Design review of a minibinder against a Pseudoalteromonas DUF4468 protein

The target was a DUF4468 domain-containing protein from Pseudoalteromonas.

Target sequence: MQKWIIMCLALFSATVIANEPNTLFTINWVELNKQNKPKTRTLSEKGGRFQIVNMADSSIRTIHMNKKIKQVYLKAGNYCYSSVFISQSQRAPIANPICFTISKEQVNIIGTFVIGSRVTTKGAYALIVDIKQNYNEIAQAANQPNAKPVPLFKPEN

Starting binder sequence: MSLSSKELKNIFDGFFFVIDKSFIKKFLDDGDEDFLKSLPPEVREIFLKYKGNKDFEKFLRDFIKFLDS

Here is the predicted structure of the unmutated complex.
């Protein structure tokens, strides 16, 4: 009886901690015409895909934004935005990626990953990316008033 | 010296690359070129060729300004 209770509590606790979302990703993808005027994309129905890399083990995770704010679980540690998908099959690496630190025992807000792209008829894509630090807007929209901003940094060289 | 509308329309055509906004700002404000080492050689050559060109730099500034809105 005691052996079974301890085993169940250990499994339940590990499962709850490992699976509970602790990180908020937010995306905004906008397109510019040739005059740099907005041609807004709505990403909530189409999604947006990008990759992050865990700096400790180089493992890659694809984040599929099937909604404006996506909640996922990330192990505590350092991660970098490594690439953006520009179509179903095409991925563009981010030269000099933006990185962030995930802390355990909190809900982490990374900020809005902003992607600015220029529409072209010949398959050329120039992307400029940024992290908009609109943490209060994200916390309100997600109903996560106790969520904490993550530190942002650039990897050395 | 000046870039035509047609040239600006097709600048970077055929290339896929992603740049963080802060490096574009450093390039425009301070002439900082360090990030170009991380770009494909053909893209790097475009940045170097048009460095200081008013039309190219206005295009980049307008692009960045849009991201801030």
């Amino acid at each position: 009886m005691q052996k079974w209770i301890i085993m169940c509590l250990a499994l339940f606790s590990a499962t709850v901690i490992a699976n509970e979302p602790n990180t908020l990703f937010t995306i905004n993808w906008v397109e510019l015409n040739k005059q740099n005027k907005p041609k807004t994309r709505t990403l909530s129905e189409k999604g947006g895909r990008f990759q992050i890399v865990n700096m400790a083990d180089s493992s890659i995770r694809t984040i599929h934004m099937n909604k404006k704010i996506k909640q996922v679980y990330l192990k505590a540690g350092n991660y970098c935005y490594s690439s953006v998908f520009i179509s179903q099959s095409q991925r563009a690496p981010i030269a000099n990626p933006i990185c962030f630190t995930i802390s355990k025992e909190q809900v982490n807000i990374i900020g809005t990953f902003v992607i600015g792209s220029r529409v072209t008829t010949k398959g050329a894509y120039a992307l400029i990316v940024d992290i908009k630090q609109n943490y209060n807007e994200i916390a309100q929209a997600a109903n996560q008033p106790n969520a904490k901003p993550v530190p942002l940094f650039k990897p050395e060289n | 010296m000046s870039l035509s509308s047609k040239e600006l329309k097709n600048i970077f055509d055929g290339f896929f690359f992603v740049i963080d906004k802060s490096f574009i700002k450093k390039f425009l404000d301070d002439g900082d070129e360090d990030f170009l080492k991380s770009l494909p050689p053909e893209v790097r050559e475009i940045f170097l060729k048009y460095k200081g060109n008013k039309d190219f730099e206005k295009f980049l500034r307008d692009f960045i300004k849009f991201l801030d809105s």

All structures and outcomes described here were predicted by computation, and none was measured in an experiment.

Round 1 tried Asp13Leu, which underperformed the starting design, the first baseline, in silico. Asp13, in a binder loop, had hydrogen-bonded to the target's Thr120 and rested against its Lys122. With leucine, the binder could not be placed reliably. A leucine side chain cannot form that hydrogen bond, so the loss of a polar anchor was a likely cause.

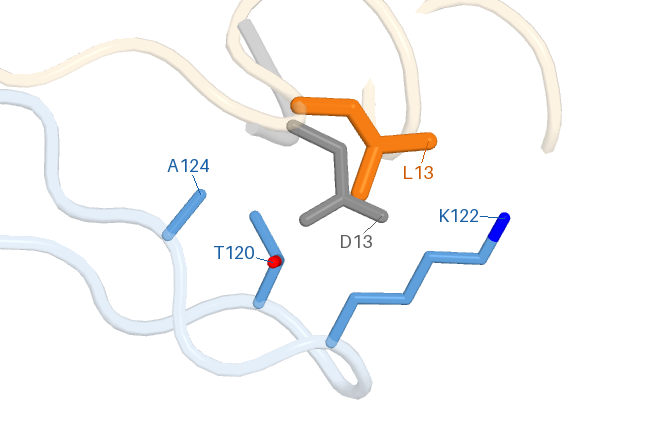
Asp13Leu, with the old side chain in gray, the new one in orange, and target residues Thr120, Lys122 and Ala124 in blue. In every panel, a dashed line is a polar contact in that particular model; the description keeps to bonds found in a majority of the models.

In round 2, Asn10Asp left predicted affinity about the same. Asn10, in the binder's first helix, had made no consistent contact. Aspartate hydrogen-bonded to the side chain and backbone of target Thr121, and binder Asp13 gained a bond to the backbone of target Lys122. These bonds may only have replaced similar ones to water. Asn10 was retained.

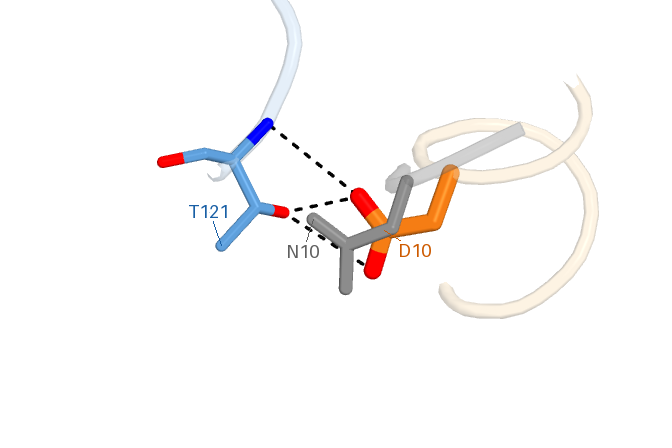
Asn10Asp beside target Thr121.

Round 3 tested Ser22Asp, and predicted affinity fell. Ser22, in the binder's second helix, had only grazed target Lys154, and the variant had no dependable binding mode. So slight a contact did not explain the loss, although another negative charge near binder Asp20 and target Asp130 may have contributed.

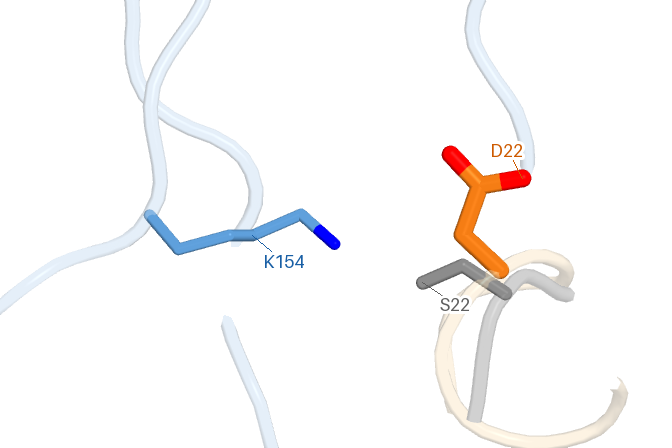
Ser22Asp with target Lys154.

Phe59Leu, in round 4, was computed to be roughly neutral. The ring of Phe59, in the binder's fifth helix, had lain against target Arg118, which the smaller leucine scarcely reached. That packing apparently contributed little, and the baseline stayed as it was.

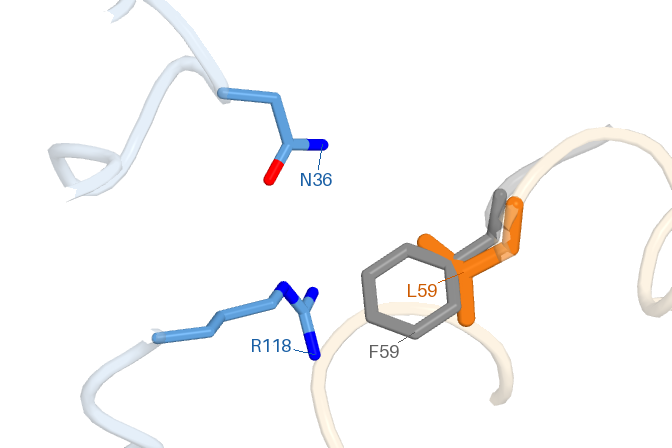
Phe59Leu near target Asn36 and Arg118.

Round 5 introduced Val18Ala, and predicted affinity rose. Val18, on the binder's strand, had touched target Ala92, Pro93, Ile94, Leu127 and Val129, with a backbone hydrogen bond to Ala95. Alanine kept that bond and the packing against Ile94 and Leu127, and added a backbone bond to Pro93. The smaller side chain probably let the main chains approach more closely, outweighing the lost nonpolar contact. This variant became the baseline.

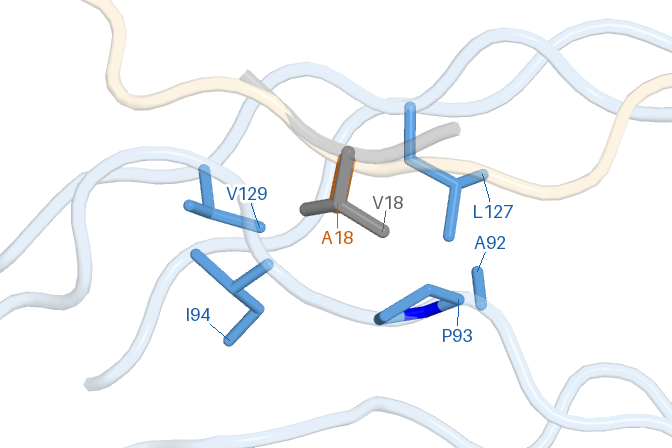
Val18Ala among target Ala92, Pro93, Ile94, Leu127 and Val129.

With Phe16Pro in round 6, predicted affinity was essentially unchanged. Phe16, in the loop before the binder's strand, had leaned on target Ile86, Gln90 and Ala124. Proline kept Ala124 and met Ala92 in place of the others, suggesting that the aromatic ring was dispensable. The substitution was not carried forward.

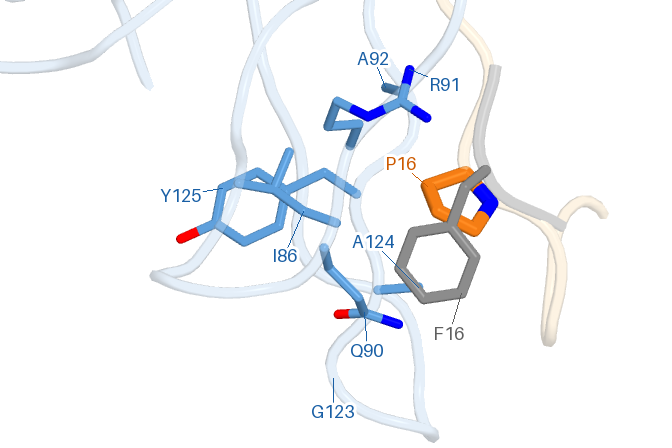
Phe16Pro with target residues including Ile86, Gln90, Ala92 and Ala124.

In round 7, Lys21Tyr underperformed the baseline by a wide margin in silico. Lys21, at the start of the binder's second helix, had formed a salt bridge with target Asp130, lain along Ile128 and Asp130, and shared a backbone hydrogen bond with Val129. No trustworthy complex emerged with tyrosine. Its bulky, neutral ring could not supply the salt bridge and may also have disturbed the backbone pairing.

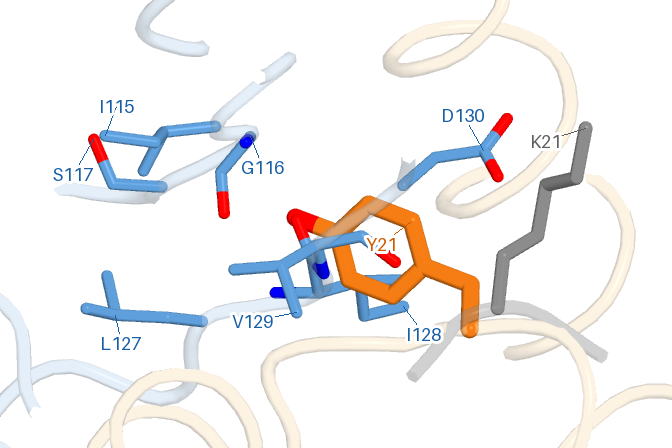
Lys21Tyr laid onto the baseline pose, near target Ile128, Val129 and Asp130.

Round 8 tried Asp20Tyr, and predicted affinity fell sharply. Asp20, at the end of the binder's strand, had touched target Ile98 and formed a salt bridge with Lys154, while sitting close to the like-charged Asp130. The variant's position on the target was uncertain. Tyrosine removed both the attraction and the repulsion, and its ring may have been too large to fit beside the paired strands.

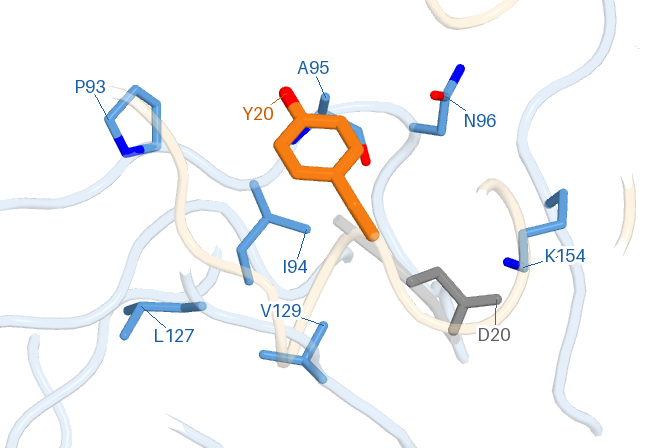
Asp20Tyr superimposed on the baseline pose, with target Ile94, Asn96, Val129 and Lys154.

Phe16Gln, in round 9, performed on a par with the baseline in silico. Glutamine in this binder loop kept contact with target Ile86 but gave up Gln90 and Ala124. Together with the proline result, this suggested that the position tolerated quite different side chains. Phe16 remained.

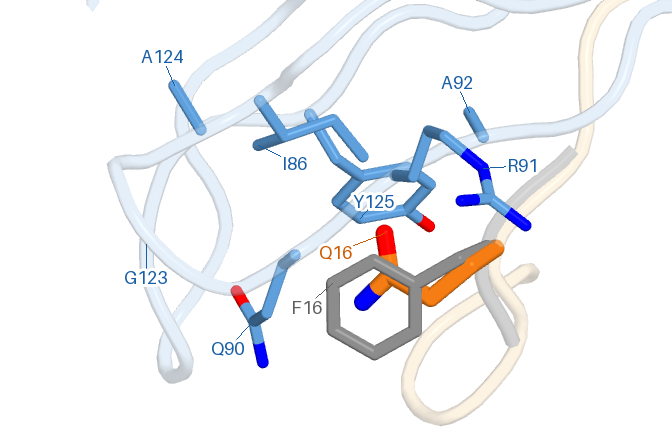
Phe16Gln near target Ile86, Gln90 and Ala124.

In round 10, Gly14Leu was computed to be strongly unfavorable. Gly14, in the binder loop leading to the strand, had only brushed target Ala124, and the leucine variant found no well-defined placement. That marginal contact did not account for the result. Glycine permits backbone angles that other residues disfavor, so the loop may have needed that freedom or lacked room for a side chain.

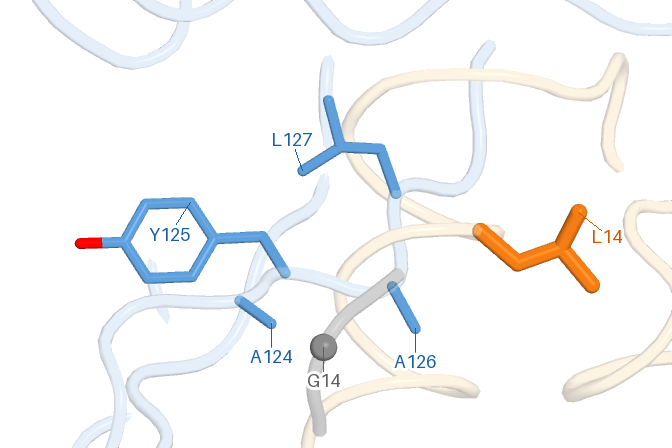
Gly14Leu laid onto the baseline pose, beside target Ala124, Tyr125, Ala126 and Leu127.

Round 11 tested Asp20Trp, for which predicted affinity was much lower. Aspartate's contact with target Ile98 and salt bridge to Lys154 gave way to a complex that could not be modelled with confidence. As with tyrosine, crowding at the end of the binder's strand was plausible, though these variants could not separate added bulk from lost charge.

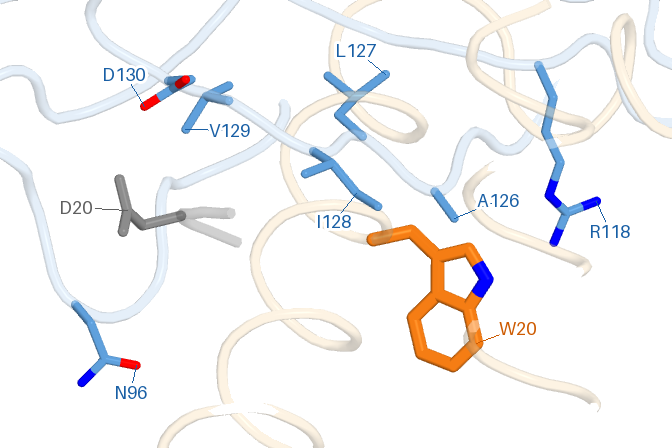
Asp20Trp overlaid on the baseline pose, with target Asn96, Leu127, Val129 and Asp130.

Asp20Pro, in round 12, outperformed the baseline in silico. Proline gave up the salt bridge to target Lys154, kept the contact with Ile98 and added Ile94 and Val129. It also removed a negative charge near target Asp130, although binder Lys26 now approached the like-charged Lys154. The compact ring probably suited this nonpolar patch and may have steadied the turn from strand to helix. Since the salt bridge was expendable here, shape seemed the better explanation for the aromatic results. Pro20 joined Ala18 in the baseline.

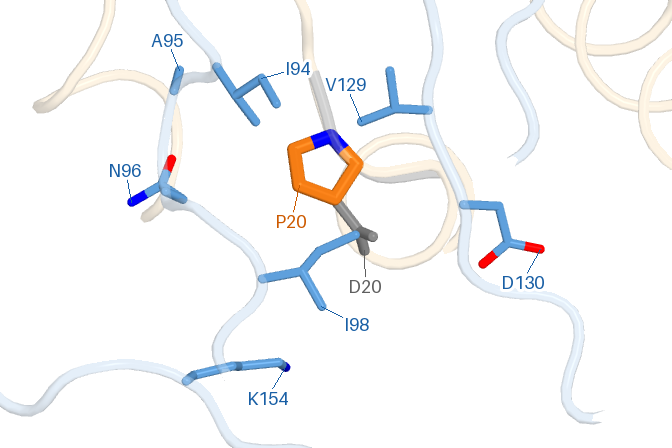
Asp20Pro among target Ile94, Ile98, Val129, Asp130 and Lys154.

In round 13, Lys9Ser made little difference to predicted affinity. Lys9, in the binder's first helix, had made only glancing contact with target Lys34, Arg118 and Thr120. Serine still skimmed Arg118 and Thr120, while binder Phe16 lost its contact with target Ala124. The position appeared peripheral, and Lys9 was kept.

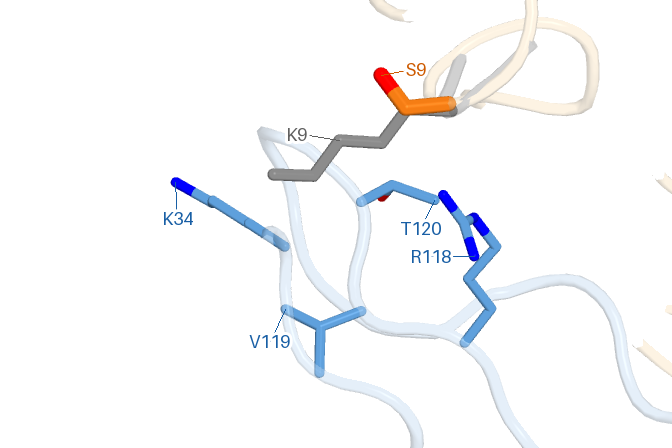
Lys9Ser with target Lys34, Arg118, Val119 and Thr120.

Round 14 introduced Pro20Ser, and predicted affinity was lower. Serine at the end of the binder's strand still touched target Ile98 but lost Ile94 and Val129. Binder Lys26 no longer sat close to target Lys154, but any relief from that was evidently insufficient. Small size alone did not seem to replace proline's packing or rigidity, and Pro20 stayed.

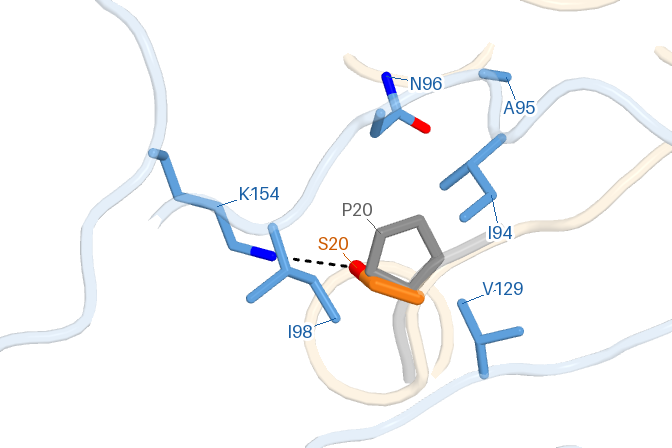
Pro20Ser near target Ile94, Ile98, Val129 and Lys154.

Phe63Glu, in round 15, was computed to be favorable. Phe63, in the binder's fifth helix, had lain across target Gly116, Ser117, Arg118 and Ile128. Glutamate kept the Ile128 contact and formed a salt bridge with Arg118, while binder Leu67 gained contact with target Ile115. Pairing with the arginine's charge was probably worth more than covering it with a ring. Glu63 entered the baseline.

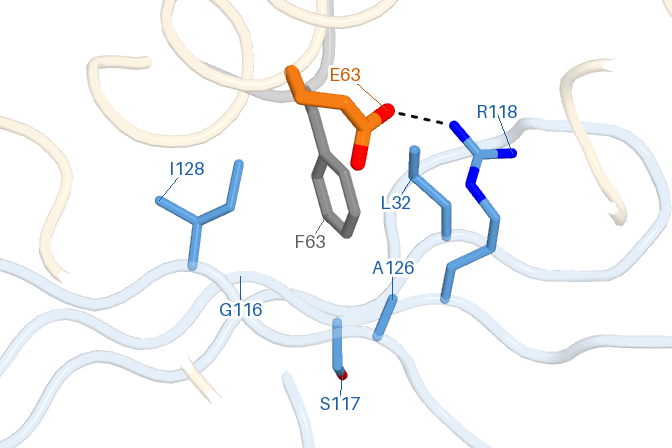
Phe63Glu against target Gly116, Ser117, Arg118 and Ile128.

In round 16, Pro20Val greatly underperformed the baseline in silico. Proline had nestled against target Ile94, Ile98 and Val129, whereas the valine variant yielded no reliable bound arrangement. Valine is nonpolar and similar in size, so proline's advantage probably depended on its ring shape or backbone constraint. The substitution was dropped.

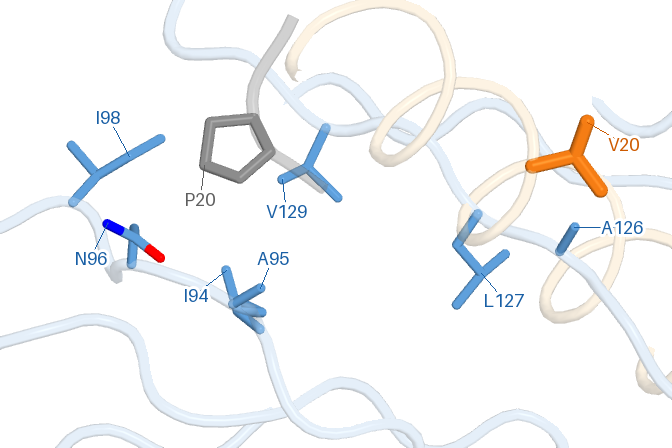
Pro20Val laid onto the baseline pose, with target Ile94, Ile98 and Val129.

The best design overall was Val18Ala/Asp20Pro/Phe63Glu, whose predicted affinity was far higher than that of the starting design and whose interface was modelled with confidence.

Final binder sequence: MSLSSKELKNIFDGFFFAIPKSFIKKFLDDGDEDFLKSLPPEVREIFLKYKGNKDFEKFLRDEIKFLDS

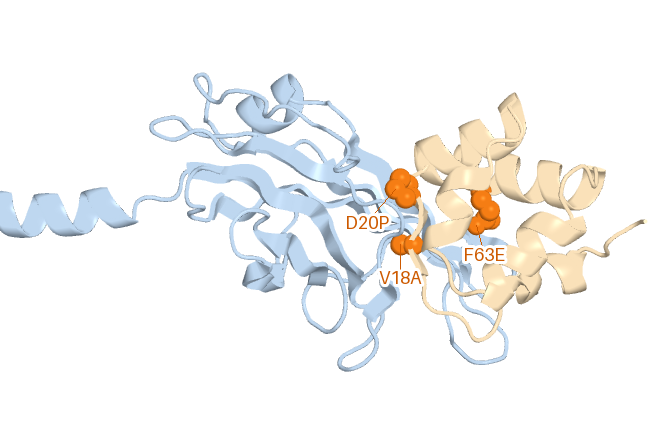
The whole final complex, with the target in pale blue, the binder in pale orange, and the side chains of binder Ala18, Pro20 and Glu63 as orange spheres.

Taken together, the predictions favored a binder built around backbone pairing, with residues 17 to 21 hydrogen-bonded to target Leu127 and Val129 and to Pro93 and Ala95. Within that binder segment they preferred a small alanine to valine at 18, proline at 20 against target Ile94, Ile98 and Val129, and a positively charged lysine at 21 opposite target Asp130. In the preceding loop they favored glycine at 14 and a hydrogen-bonding aspartate at 13, facing target Thr120. On the fifth helix they favored an acidic side chain at 63 to meet target Arg118. Nearby, binder Phe66 covered target Val30, Leu32 and Pro38, and binder Leu67 covered target Val114, Ile115 and Ile128, though neither was varied.

Binder positions 9, 10, 16 and 59 tolerated the substitutions tried, with no clear predicted gain. The predictions argued most strongly against aromatic residues or valine at 20, tyrosine at 21 and leucine at 14, and also disfavored leucine at 13, serine in place of proline at 20, and aspartate at 22.